# Design review: a minibinder for a Streptomyces transposase

The target was a transposase from Streptomyces, possibly a single domain of it. Its binding site combined a helical face, bearing both nonpolar and charged side chains, with neighboring loops.

Target sequence: MAGTDFPDDLRAAQTRLHQATSELAALCRSLPWSVEPMPGRPGTEHPHTGVVTGGREASPGWTEDQKQAVKRLRMECTDQSIRVAAHP

Starting 90-residue minibinder: EEEEEEEEEELEEIEEEVIRLANKVLKALAGRPLTESTLRSMADMFDSVLESMIKEFGLGENDVRVQLLKQLMITIFMEALLAARLREES

A model of the two together, with the target as the first chain:
Amino acid sequence: MAGTDFPDDLRAAQTRLHQATSELAALCRSLPWSVEPMPGRPGTEHPHTGVVTGGREASPGWTEDQKQAVKRLRMECTDQSIRVAAHP
Amino acid sequence: EEEEEEEEEELEEIEEEVIRLANKVLKALAGRPLTESTLRSMADMFDSVLESMIKEFGLGENDVRVQLLKQLMITIFMEALLAARLREES
């Protein structure tokens, strides 16, 4: 079985892409569910099971710094994915 | 939790469409090289297409999940292009 034949700069771009994607996911997980402030809403009770779903807690929205952090990480992910896809 | 299951189903539908689009784009290029400049233009246009697709599922830019979803789909699109190209070269 032959190993991969990727150049080092391709591997670096893939590594950076994976790191940036993980950072973006972690950041999004730490942020309020909505970018703008929103009131909470109750869930809907399923008529057959009684399970309540679909509700959301109130959201304070994002700060400008949080918006910029997401934007920067998204730009890095896009830049690295393009480098990977364009590699000869 | 039901919301999570609905999101996963919606993600799969969007992912399938993204892969289909990537294959269509590669076929239309007929072996022409994919430069970084071309791919950047595609990423910009694709961002708008993704927003329209996601809105059909009732989600908008206000939702944190949309930010991550759009970025994941761009990555999947680029990976599908690379994978298709590498198969042609093997």

All structures and outcomes described here were computed, and none was tested experimentally. Each candidate was made from, and compared with, the best design so far, called the working design.

## Helix 3 and the adjoining loop

The first candidate was D63→N + M78→L. Binder D63 had grazed target W33 and R56, while M78 lay against target S81, I82 and A85. Calculations indicated that the pair favored complex formation, and it was carried forward. L78 kept only S81, but binder L82 now reached target A85, Q67 met target W62, and E61 formed a salt bridge with target R74. The shorter leucine may have let the helix settle, although neither substitution was tried alone.

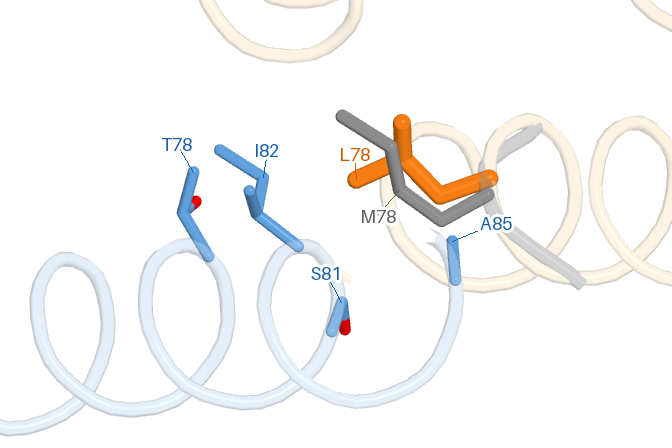
M78→L near target S81, I82 and A85, with the old side chain gray, the new one orange and target residues blue. Here and below, any dashes link polar atoms that lie close in one sampled model; the text follows the consensus of the predictions, so the two can differ.

Q67→Y + L72→H + R85→Y changed a hydrogen-bond partner of target R74, a leucine skimming target T21, and an arginine bonded to the backbone of target A85 and H87. For predicted binding, the set was highly detrimental. Y67 spread across target V35, W62, V70 and R74, but H72 and Y85 made no lasting contact, and salt bridges to target R41, R56 and R74 disappeared. Extra packing apparently could not repay the polar losses.

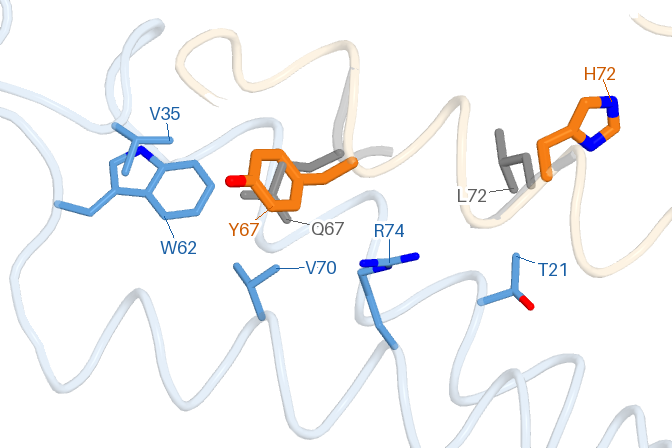
Q67→Y + L72→H with target T21, V35, W62, V70 and R74.

In E3→S + K70→L + L82→M, the glutamate had paired with target R41, the lysine sat near the like charge of target R74, and the leucine covered target V84 and A85. With these introduced, modelled binding declined sharply. No reliable pose emerged, so contacts could not explain why.

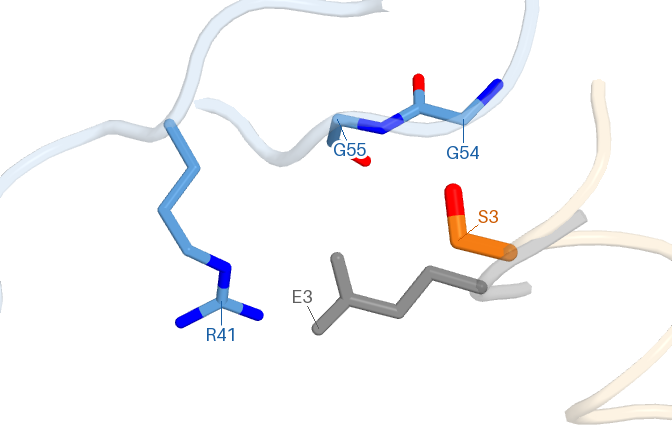
E3→S, overlaid on the earlier pose, near target R41, G54 and G55.

Next came N63→T + K70→E + R85→T, altering a light contact with target W33 and R56, the lysine beside target R74, and the backbone-binding arginine. The set was expected to lower affinity. T63 rested on W33 and E70 paired with R74, but binder E61 lost that partner, T85 disengaged, and binder N62 lost side-chain bonds to the backbone of target V35 and E36. These losses probably outweighed the gains.

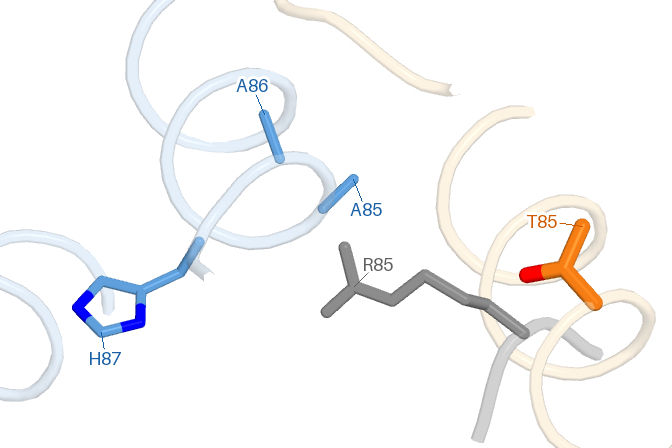
R85→T beside target A85, A86 and H87.

E4→F + N62→W + Q67→Y replaced an unengaged glutamate, the asparagine bonded to target V35 and E36, and the glutamine bonded to target R74. The computed complex was much weaker. F4 found target G54, binder W62 lay on target W33 and E36, and Y67 met target V35, W62 and V70. The old side-chain hydrogen bonds and binder E61's salt bridge were gone, suggesting that aromatic bulk was a poor exchange for them.

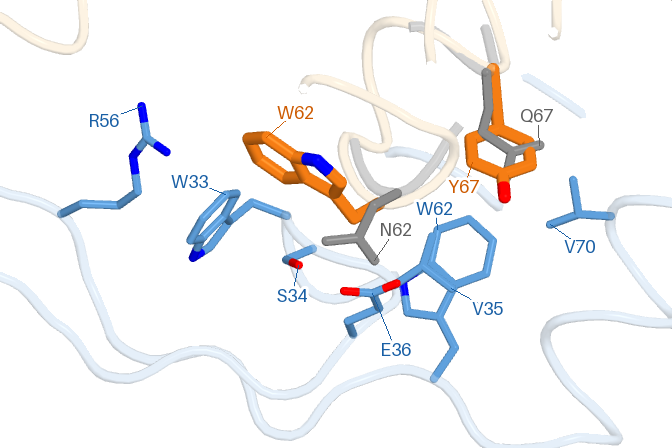
N62→W + Q67→Y with target W33, V35, E36, W62 and V70.

## The binder's N-terminus and the target's helical face

Before E4→K + R40→L + E79→A, binder E4 had no steady partner, R40 paired with target D79 and leaned on I82, and E79 brushed target L17. Predicted affinity went down steeply, and the binder could not be placed reliably. Losing the R40 salt bridge was one possible cause.

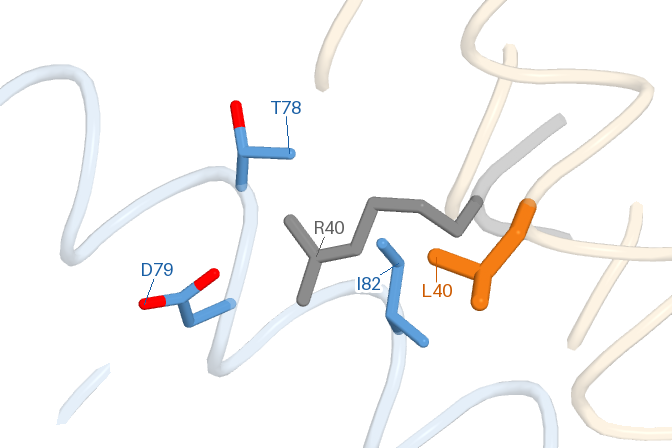
R40→L, overlaid on the earlier pose, near target T78, D79 and I82.

E1→S + E4→P + T75→I involved a terminal residue skimming target T53 to G55, the unengaged E4, and a threonine against target L17. These substitutions were expected to raise affinity and joined the working design. S1 was free, P4 lightly touched target G55 and R56, and I75 reached target C77 as well as L17. Isoleucine keeps threonine's branching without its hydroxyl, which plausibly suited this nonpolar patch, though the terminal changes may have contributed.

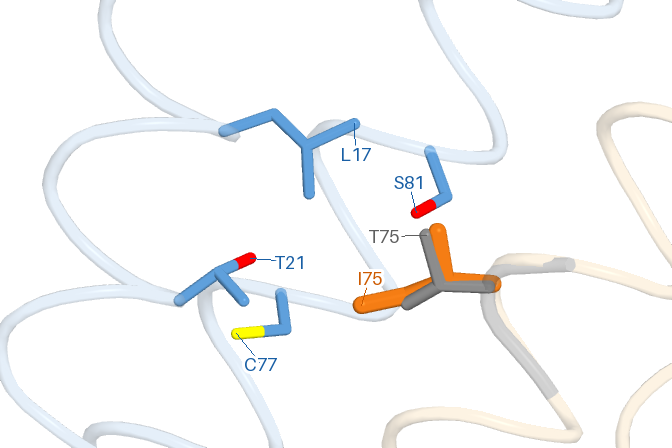
T75→I among target L17, T21, C77 and S81.

In E3→S + R32→M + P33→N, only E3 had a steady contact, by now with target G54. Calculations indicated that the set favored complex formation, and it was kept. S3 stayed on G54, while M32 and N33 remained off the target. Binder E2 gained a backbone hydrogen bond to target R41, and L82 gained contact with target V84. The benefit may have come indirectly, through loop shape. E3→S alone now seemed an unlikely explanation for the earlier decline.

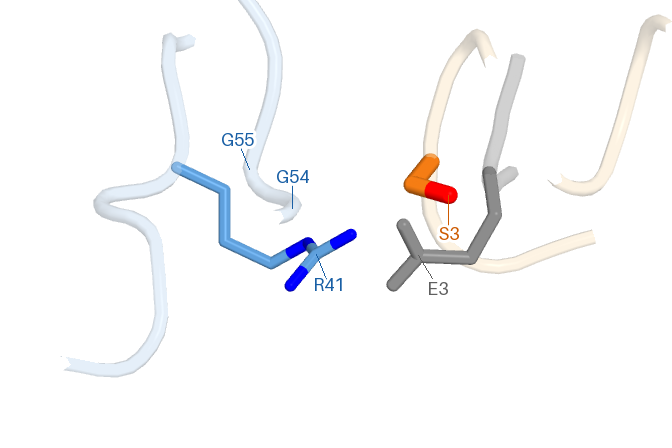
E3→S beside target R41, G54 and G55.

## Around target R74 and A86

K70→F + L72→N + R85→H revisited the residues near target R74, T21 and the A85 and H87 backbone, respectively. It was strongly detrimental to predicted binding and gave no trustworthy pose. Histidine may have been too short to replace arginine's hydrogen bonds.

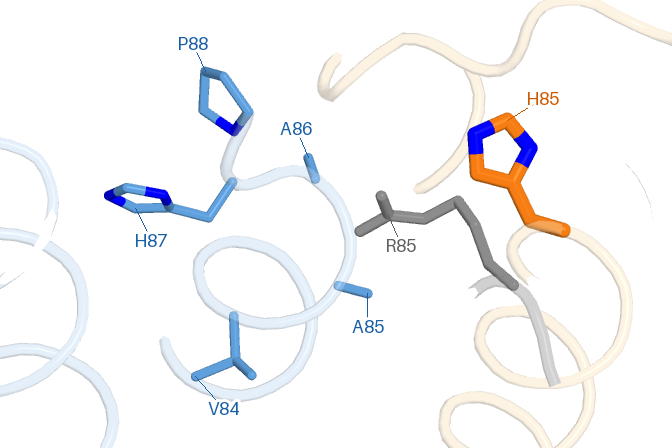
R85→H beside target V84 through P88.

T35→V + R40→A + E61→P changed a faint contact with target A86 and the salt-bridge partners of target D79 and R74. Modelled binding declined greatly. The arrangement was uncertain, but neither alanine nor proline could sustain a salt bridge, a likely cost.

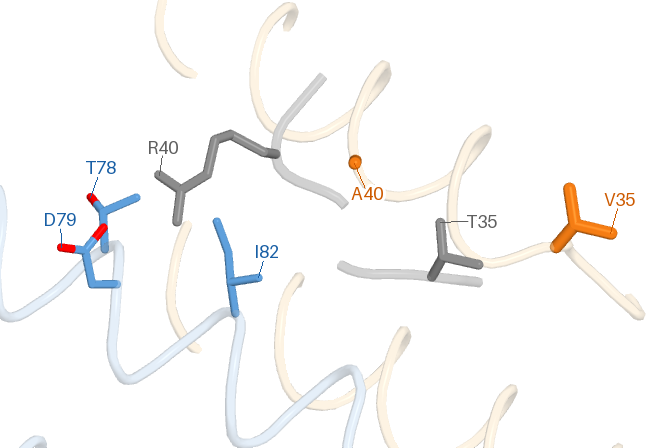
R40→A + T35→V, overlaid on the earlier pose, with target T78, D79 and I82.

In L34→I + E61→Y + N63→K, binder L34 had grazed target A86, E61 paired with target R74, and N63 skimmed target W33 and R56. The set was expected to lower affinity severely, and no dependable pose resulted. Removing an acid and adding a base near target arginines may have been unfavorable.

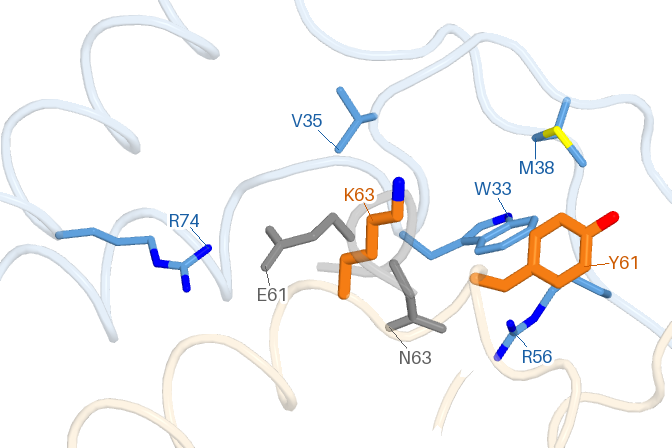
E61→Y + N63→K, overlaid on the earlier pose, with target W33, R56 and R74.

## The center of the site and its flanks

K70→S + I75→Y + R85→H altered the neighbor of target R74, the isoleucine on target L17 and C77, and the backbone-binding arginine. The computed complex was far weaker, with no clear geometry. Tyrosine may have crowded the patch, but its companions were equally suspect.

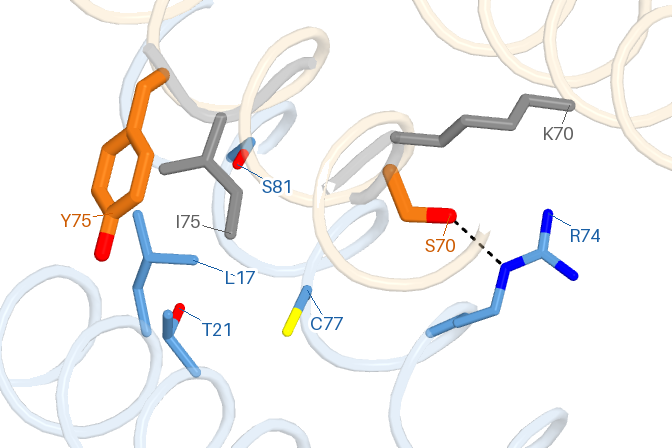
I75→Y + K70→S with target L17, R74 and C77.

Before L68→V + Q71→W + L78→Y, binder L68 sat on target L24, A25 and C28, Q71 lay against target L24 and C77 while hydrogen-bonding to R74 and T78, and L78 touched target S81. Predicted affinity fell sharply, leaving the pose unresolved. Large rings probably fitted poorly between the helices, and tryptophan could not reproduce glutamine's bonding.

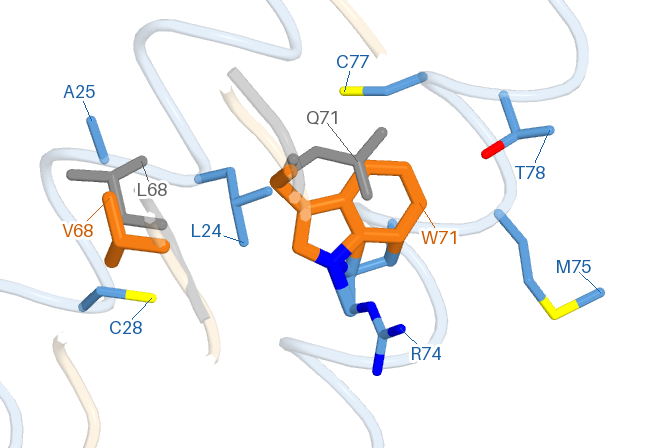
Q71→W + L68→V with target L24, A25, C28, R74, C77 and T78.

S3→N + L68→Y + K70→E changed the residues facing target G54, the L24 patch and R74, respectively. Calculations indicated that it strongly disfavored complex formation. Without a credible pose, crowding by Y68 remained a conjecture.

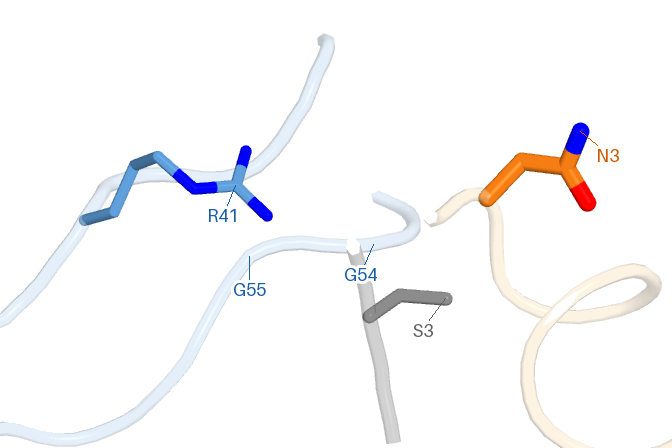
S3→N, overlaid on the earlier pose, near target R41, G54 and G55.

Q67→T + I75→L + R85→T altered contacts with target W62 and R74, with L17 and C77, and with the A85 and H87 backbone. For predicted binding it was very detrimental. L75 retained its partners and binder L78 gained target I82, but T67 kept only W62 and T85 disengaged. Binder P4, E61 and L82 also lost contacts. The missing polar bonds seemed a likelier cause than the leucine.

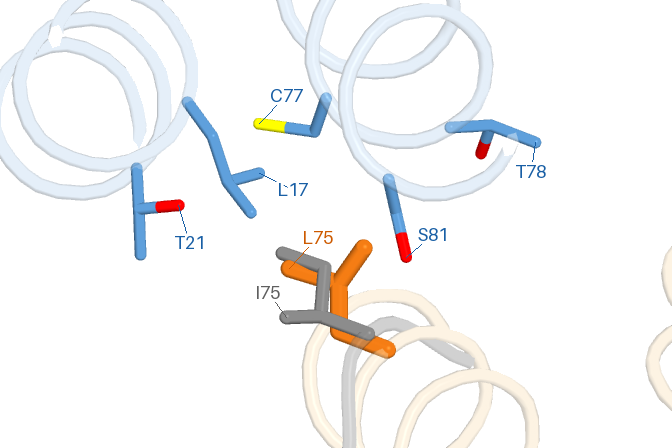
I75→L among target L17, T21, C77, T78 and S81.

In E2→M + E7→G + I75→F, binder E2 had a backbone hydrogen bond to target R41, E7 paired with target R56, and I75 covered target L17 and C77. Modelled binding declined steeply, with no settled pose. An oversized ring, a lost salt bridge or a helix loosened by glycine could each have contributed.

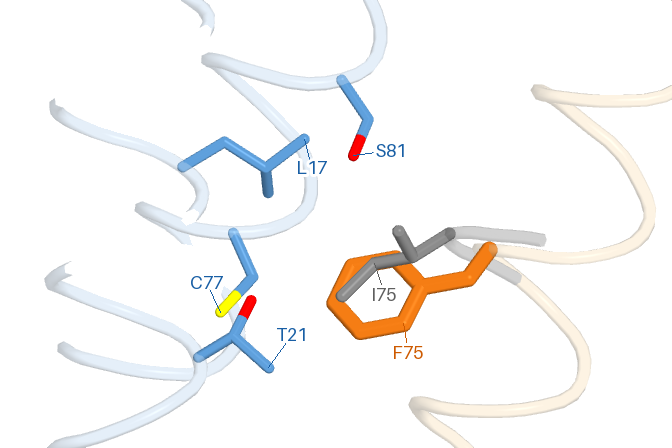
I75→F near target L17, T21, C77 and S81.

L34→I + K70→E changed the slight contact with target A86 and the lysine beside target R74. The pair was expected to lower affinity greatly. I34 made no steady contact, and E70 paired with R74 while binder E61 again lost it. Binder S3 and P4 also left the target. The new salt bridge appeared to compete with the existing one.

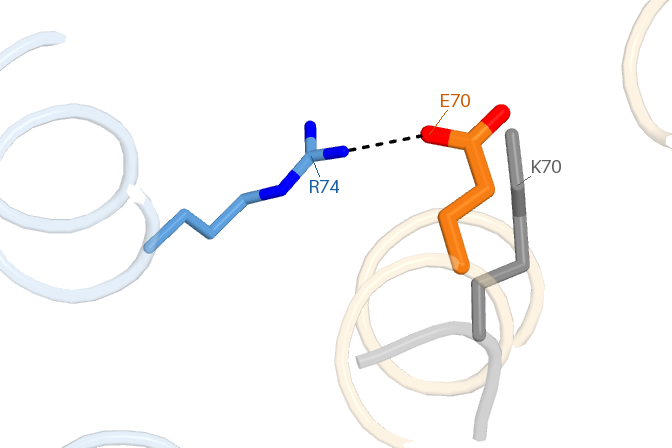
K70→E beside target R74.

E36→T + L39→N + L68→M replaced helix 2 residues lying on target I82 and A86, plus the leucine on target L24, A25 and C28. The computed complex was much weaker and its geometry uncertain. Polar asparagine was plausibly a poor match for the nonpolar surface under L39.

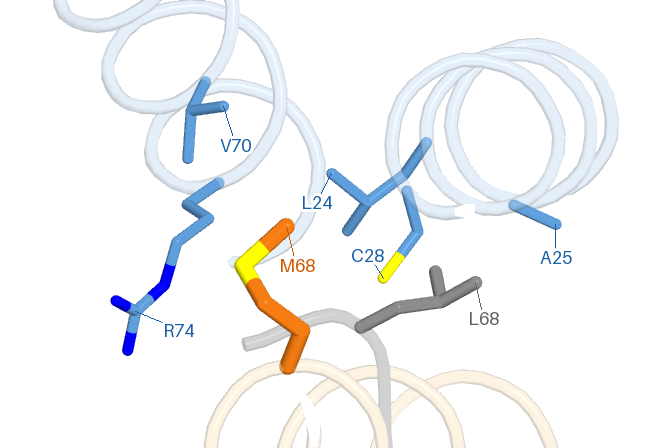
L68→M with target L24, A25, C28, V70 and R74.

## The whole interface

The best design carried E1→S + E3→S + E4→P + R32→M + P33→N + D63→N + T75→I + M78→L. It was predicted to bind far better than the start, with a confidently modelled interface.

Final sequence: SESPEEEEEELEEIEEEVIRLANKVLKALAGMNLTESTLRSMADMFDSVLESMIKEFGLGENNVRVQLLKQLMIIIFLEALLAARLREES

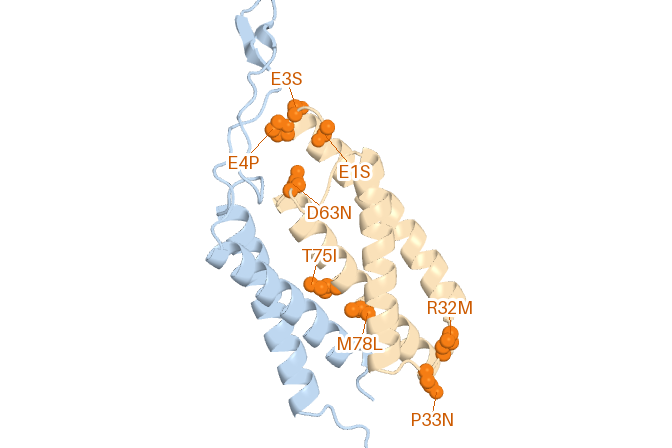
The final complex, with the target pale blue, the binder pale orange and side chains that differ from the start as orange spheres.

The predictions favored medium-sized aliphatic side chains along the target's helices: binder L39 on I82, A85 and A86, L68 on L24, A25 and C28, I75 on L17 and C77, L78 on S81, and L82 on V84 and A85. Binder N62 and V64 held the target's W33 to E36 loop through backbone hydrogen bonds.

They also favored keeping the polar partners: binder E61, Q67 and Q71 around target R74, R40 opposite target D79, E7 opposite target R56, and a long hydrogen-bond donor, R85, at the target backbone. Every candidate that added an aromatic ring or replaced binder K70 or R85 fared worse, even when it relieved K70's apparent charge clash. Substitutions always came in groups, so these preferences remained inferences for any single position.